User: The target is a type II toxin-antitoxin system RelE/ParE family toxin from Hyphomicrobiales, possibly a single domain: MKHRLTPKADTDIAGILRSTRKMFGPQQVLAYAKIISDGIDMVASDPNRVNCRVQDDVGAGVKSFHLEHVSARKGSASHQLFFVLKPDEDGQEEVVILSVLHDRMTPRRRLARVLRDEEVELPTASDPRR
The starting nanobody is: EVQLQASGGGLVQPGGSLRLSCAASGITVPPRIMSWYRQAPGKQREVVATIFKHGTKYYQDSVEGRFTISRDMAKNTVYLQMNSLKPEDTAVYFCNAYVIDGRAIDYWGQGTQVTVSS

Structure prediction before any mutation:
Amino acid sequence: MKHRLTPKADTDIAGILRSTRKMFGPQQVLAYAKIISDGIDMVASDPNRVNCRVQDDVGAGVKSFHLEHVSARKGSASHQLFFVLKPDEDGQEEVVILSVLHDRMTPRRRLARVLRDEEVELPTASDPRR
Amino acid sequence: EVQLQASGGGLVQPGGSLRLSCAASGITVPPRIMSWYRQAPGKQREVVATIFKHGTKYYQDSVEGRFTISRDMAKNTVYLQMNSLKPEDTAVYFCNAYVIDGRAIDYWGQGTQVTVSS
Repeated sequence: MKHRLTPKADTDIAGILRSTRKMFGPQQVLAYAKIISDGIDMVASDPNRVNCRVQDDVGAGVKSFHLEHVSARKGSASHQLFFVLKPDEDGQEEVVILSVLHDRMTPRRRLARVLRDEEVELPTASDPRR
Repeated sequence: EVQLQASGGGLVQPGGSLRLSCAASGITVPPRIMSWYRQAPGKQREVVATIFKHGTKYYQDSVEGRFTISRDMAKNTVYLQMNSLKPEDTAVYFCNAYVIDGRAIDYWGQGTQVTVSS
């Protein structure tokens, strides 16, 4: 399945790799880049795999994938991919990687802007007159 | 067989520019990640810039704003445009390609020397 990253997801990945260098040294940057890249490809190849969790409390159709499942070793990574399925310009479904967030971050707060930019409905129905 | 051919190094004055190229031949699937590394005498090899298949880029703090990584997906070639070069950029520069083709493999190019000296 085709995939793309939002500008936020791009920025998140670059920041994560910068932090990885600062905290763990330059040798760990490529290793974590591989984990992120492989995780994105796993989601794109099967966005409904058992390790993709439904996150409807964050936004309609939002799912997450914890990067620890790239190696199947618990604690091997501290970040999650957040994504949705959307039609592309040709009407074909594509995976949209919304963001890459550390486990300590609150998805609802961190994703609010990117969900709006991607026209994803939030979990509470919004009706200005209701 | 897969081979990475790096080129474009040389001697340049401080403030000058160089453009490195690294062409990957024999690859049947696009690399997931292509990177430039450098190694100065007596130092460990360190990542300079990384580009993902989907286009995300990473730069080491010391080169951000001066260096630009790019790739040509059709040619499986990665480039490093190096502007505002400084003596501390003097190193051997290596390219790397991370490929999954049945299994995960890192391919390394031969280094190309960059020397920044007045």
Where is the site?

Model: It covers the target's helical stretches from Asp10 to Arg21 and Pro26 to Asp41, plus strand residues His3, Arg4 and Leu5. Numbering is sequential along each chain. All structures and binding effects here are model predictions, not experimental results.

User: What does the first candidate, Ile100 to Val in the nanobody's CDR3, do?

Model: It ranks better and becomes the baseline, the design to beat. Both side chains only graze target Asp38, and binder Asp61 loses some contact with target Arg18, so the contacts don't explain the gain.

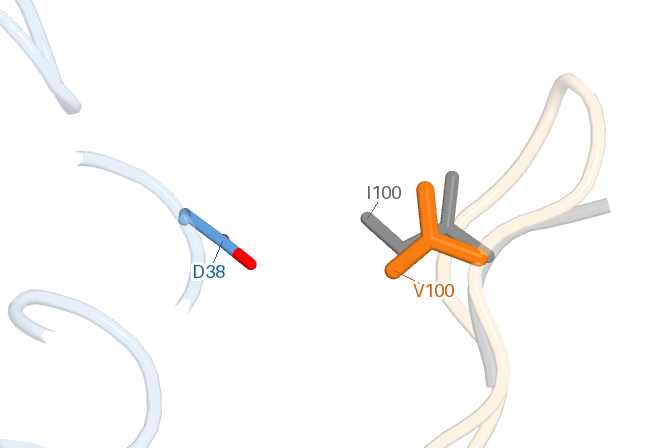
Ile100 to Val near Asp38, with the old side chain gray, the new one orange and target residues blue. Only one of the repeated predictions is pictured each time, with dashes for its possible hydrogen bonds; the text follows the consensus of the predictions, so the two can differ.

User: And Tyr98 to Lys, also in CDR3?

Model: Predicted binding is far weaker, and the model cannot place the nanobody reliably. Tyrosine lies against target Lys34 and Asp38 and hydrogen-bonds to the latter. Lysine could pair with Asp38 in principle, but the ring and its hydroxyl seem to matter more.

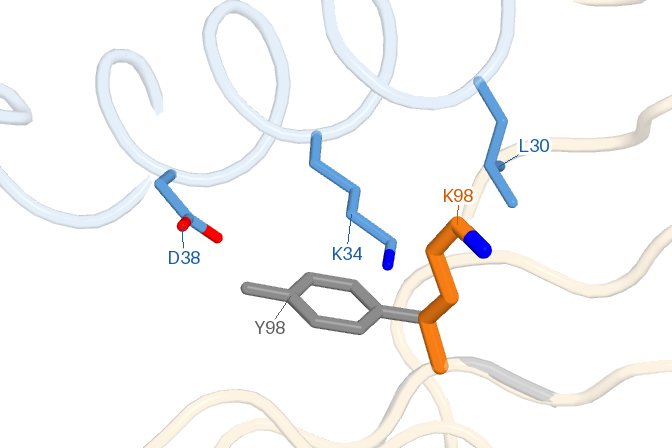
Tyr98 to Lys, laid onto the earlier pose, with target Leu30, Lys34 and Asp38.

User: What about Arg32 to Gln in CDR1?

Model: This candidate ranks worse. Arginine forms salt bridges with target Asp38 and Asp41, whereas glutamine offers neutral hydrogen bonds to Ser37 and Asp41. Binder Lys53 also loses its salt bridge to Asp41. This acidic patch appears to favor positive charge.

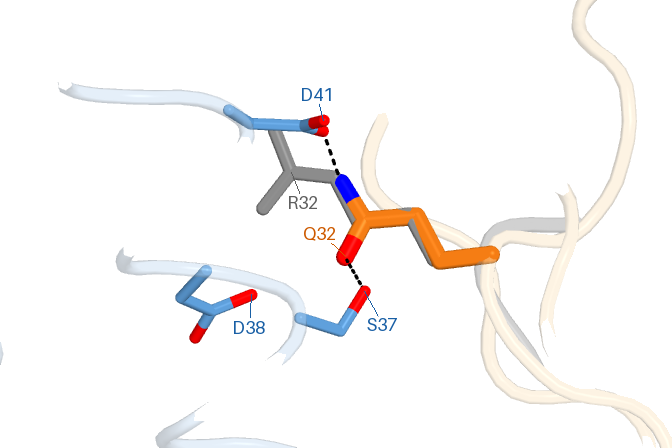
Arg32 to Gln beside target Ser37, Asp38 and Asp41.

User: How does Phe52 to Tyr in CDR2 fare?

Model: It is less likely to bind, by the model. Phenylalanine nestles among target Ile13, Leu17, Ala33, Ile36 and Ser37. Tyrosine adds a hydrogen bond to the Ala33 backbone but loses Ile36. That bond may not repay the cost of burying a hydroxyl in mostly nonpolar surroundings.

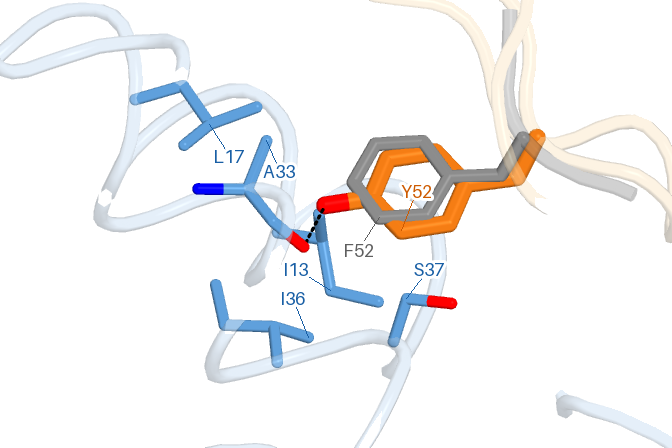
Phe52 to Tyr among target Ile13, Leu17, Ala33, Ile36 and Ser37.

User: What happens with Ile33 to Ser in CDR1?

Model: It ranks far worse, with no dependable docked structure. Isoleucine rests on a target helix at Leu30, Ala33, Lys34 and Ser37. Small, polar serine probably cannot replace that hydrophobic cover.

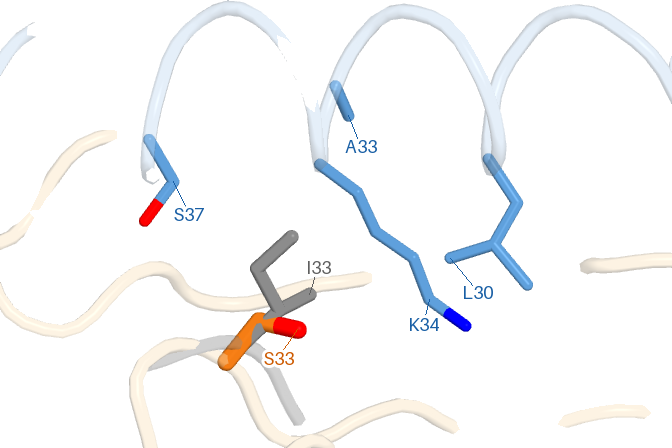
Ile33 to Ser facing target Leu30, Ala33, Lys34 and Ser37.

User: And His54 to Leu in CDR2?

Model: Predicted binding is stronger, so this swap joins Val100 in the baseline. Histidine meets only target Leu5, while leucine extends along the strand over His3, Arg4 and Leu5. The broader nonpolar contact plausibly explains the gain.

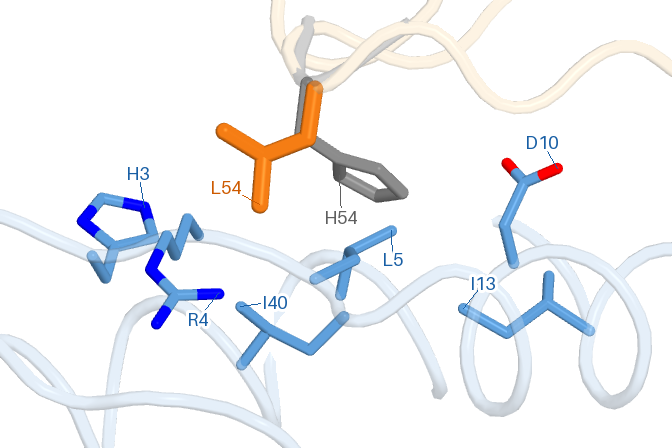
His54 to Leu with target His3, Arg4, Leu5, Asp10, Ile13 and Ile40.

User: What does Arg32 to Met do?

Model: Predicted binding is weaker. Methionine touches target Ser37 and Asp41 but cannot form arginine's salt bridges. Binder Lys53 again loses Asp41, and binder Phe52 loses target Ile36. Together with the glutamine result, this suggests that length without charge is not enough.

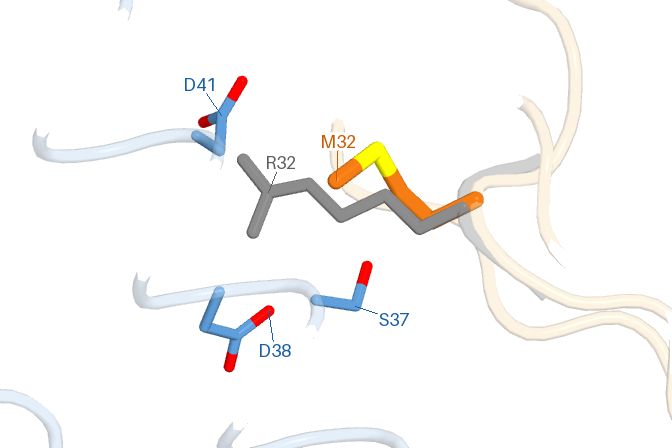
Arg32 to Met near target Ser37, Asp38 and Asp41.

User: How about Phe52 to Leu?

Model: The candidate ranks better and becomes the baseline. Leucine only brushes target Ile13, Leu17, Ala33 and Ser37, and no longer reaches Ile36. Binder Arg32 gains contact with target Ser37, and binder Val47 with Leu30, while binder Thr56, Tyr58 and Gln60 lose close contact with target Asp10, Arg18 and Arg21, respectively. A smaller nonpolar side chain may let the nanobody settle differently, though the contacts give no clear reason.

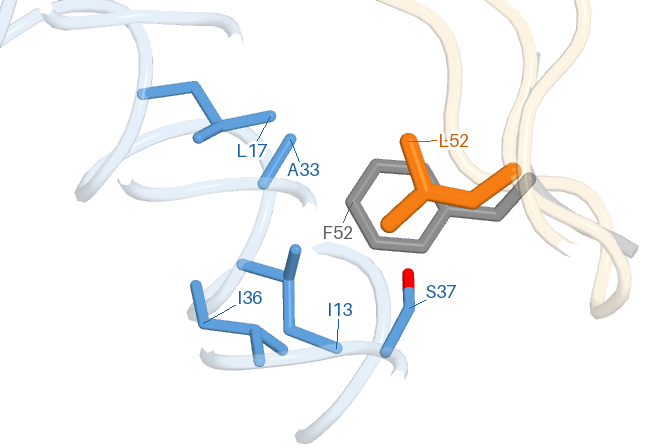
Phe52 to Leu among target Ile13, Leu17, Ala33, Ile36 and Ser37.

User: And its neighbor, Lys53 to Tyr?

Model: By the model, that makes binding less likely. Lysine's salt bridge to target Asp41 gives way to a faint contact with His3, and binder Val47 loses target Leu30. Again, removing positive charge near Asp41 seems costly.

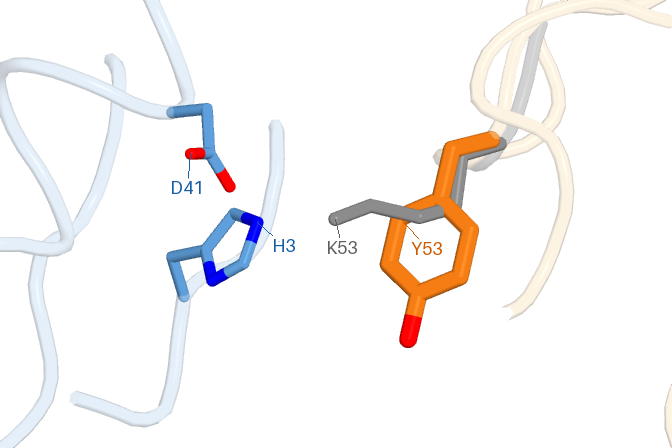
Lys53 to Tyr with target His3 and Asp41.

User: What comes of Tyr98 to Met?

Model: It ranks far worse, and the binding arrangement becomes uncertain. Methionine has neither a flat ring to lay against target Lys34 nor a hydroxyl for Asp38. Lysine lacks both too, so these swaps cannot tell us which matters more.

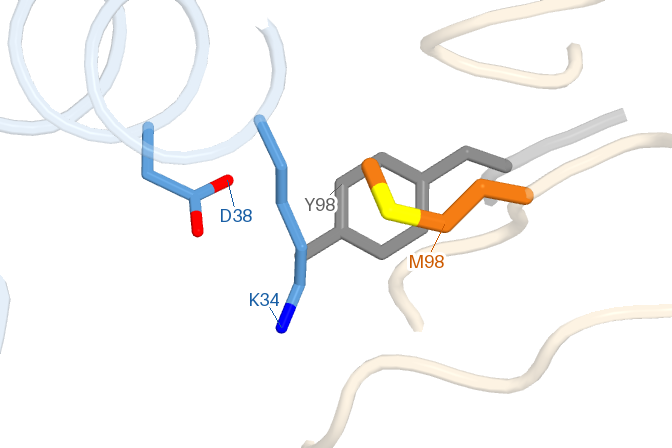
Tyr98 to Met beside target Lys34 and Asp38.

User: And Ile33 to Asp?

Model: Predicted binding weakens. Aspartate hydrogen-bonds to target Ser37 but gives up isoleucine's snug fit against Ala33, Lys34 and Ser37. As with serine, a polar side chain appears a poor substitute here.

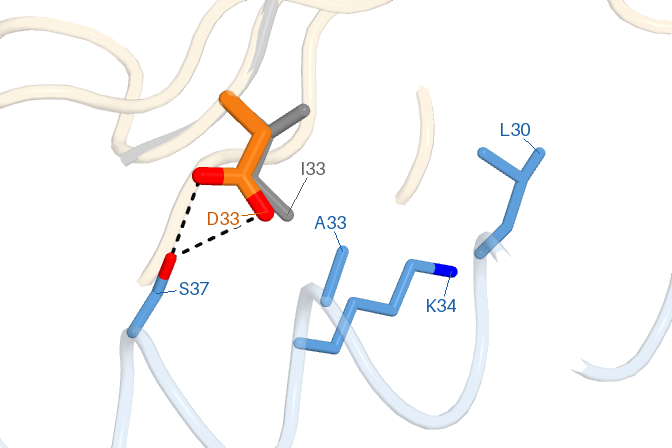
Ile33 to Asp facing target Leu30, Ala33, Lys34 and Ser37.

User: What about Leu54 to Thr?

Model: That ranks worse than the baseline. Threonine keeps target Leu5 but loses His3 and Arg4, probably because it is too short to span the strand.

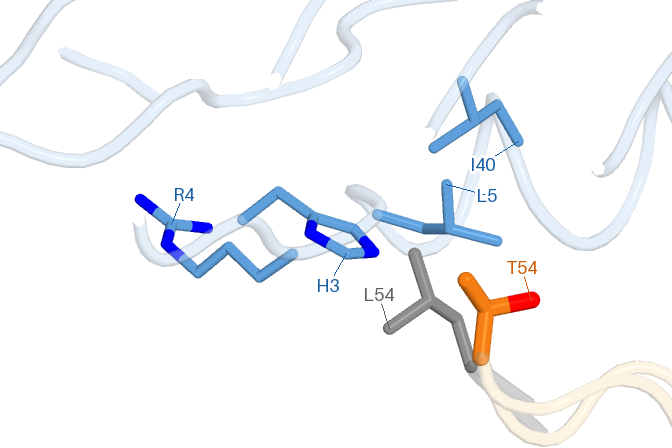
Leu54 to Thr with target His3, Arg4, Leu5 and Ile40.

User: And Leu54 to Trp?

Model: It is far less likely to bind, by the model. Tryptophan loses target Arg4 but keeps His3 and Leu5, hydrogen-bonds to His3, and reaches Ser37, Ile40 and Asp41. Contact with target Leu30 shifts from binder Val47 to binder Ile33. The bulky ring may push the nanobody out of position, so a wider reach need not mean a better fit.

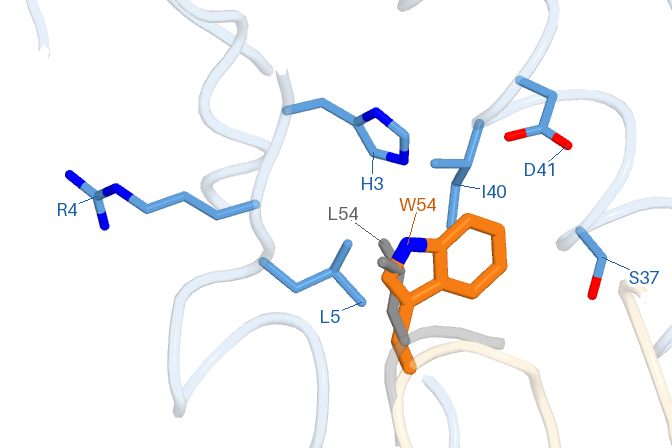
Leu54 to Trp among target His3, Arg4, Leu5, Ser37, Ile40 and Asp41.

User: How does Tyr59 to Arg in CDR2 fare?

Model: Predicted binding is essentially unchanged, and the baseline keeps tyrosine. Neither side chain makes lasting contact with the target, which likely explains the indifference.

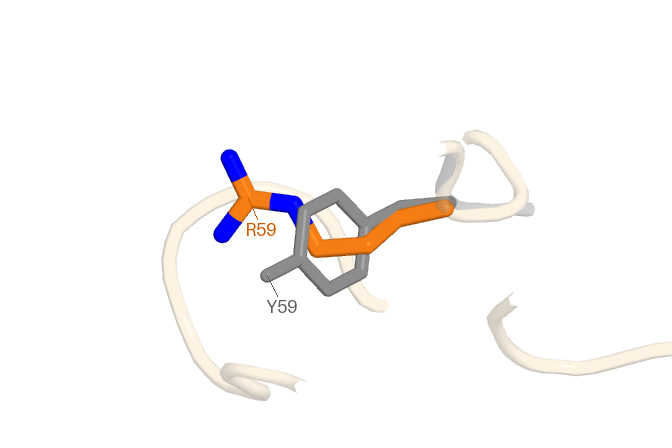
Tyr59 to Arg, with no target residue close enough to draw.

User: What does Leu52 to Arg do?

Model: It ranks far worse. Arginine loses target Leu17 and Ala33 and only skims Leu5, Ile13, Ser37 and Ile40, finding no acidic partner. Nearby contacts rearrange: binder Arg32 loses target Ser37, binder Thr56 loses Ala14, and binder Val47 moves from Leu30 to Val29. A long, charged side chain probably fits poorly in this nonpolar pocket.

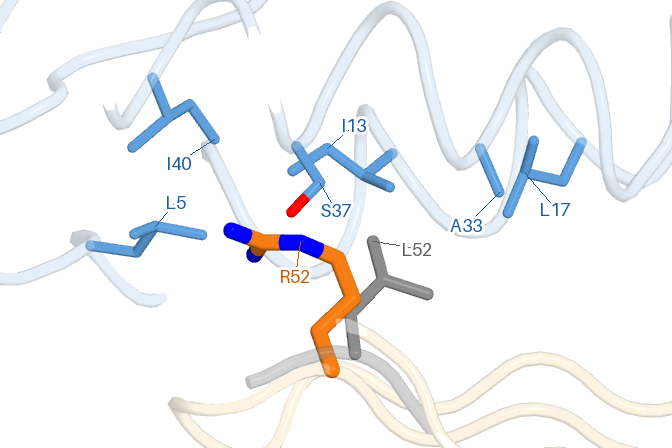
Leu52 to Arg among target Leu5, Ile13, Leu17, Ala33, Ser37 and Ile40.

User: Which design is best overall?

Model: The one combining Ile100 to Val, His54 to Leu and Phe52 to Leu. It ranks far better than the start, and its interface is predicted with confidence.
Its sequence is: EVQLQASGGGLVQPGGSLRLSCAASGITVPPRIMSWYRQAPGKQREVVATILKLGTKYYQDSVEGRFTISRDMAKNTVYLQMNSLKPEDTAVYFCNAYVVDGRAIDYWGQGTQVTVSS

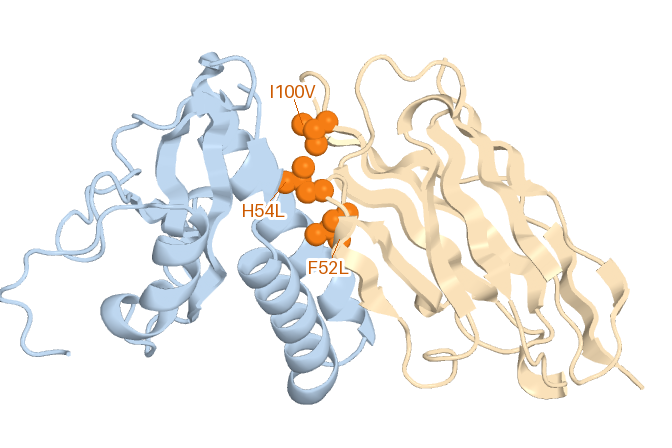
The final complex, with the target pale blue, the binder pale orange and the changed side chains as orange spheres.

User: So what does this target want from a binder?

Model: The predictions favor positive charge at binder positions 32 and 53, with arginine facing target Asp38 and Asp41 and lysine facing Asp41. They favor tyrosine at 98 against target Lys34 and Asp38, and hydrophobic isoleucine at 33 against the same helix. Medium-sized, nonpolar leucine does best both at 52, near target Ile13 and Leu17, and at 54, along the strand. Valine is preferred at 100 for unclear reasons.

Binder Val47, Thr56, Tyr58, Asp61 and Asp106 also contact the target in the modelled complex, but no swap tests them. The predictions argue against neutral residues at 32 or 53, polar ones at 33, a hydroxyl or positive charge at 52, a short or very bulky side chain at 54, and giving up the tyrosine at 98.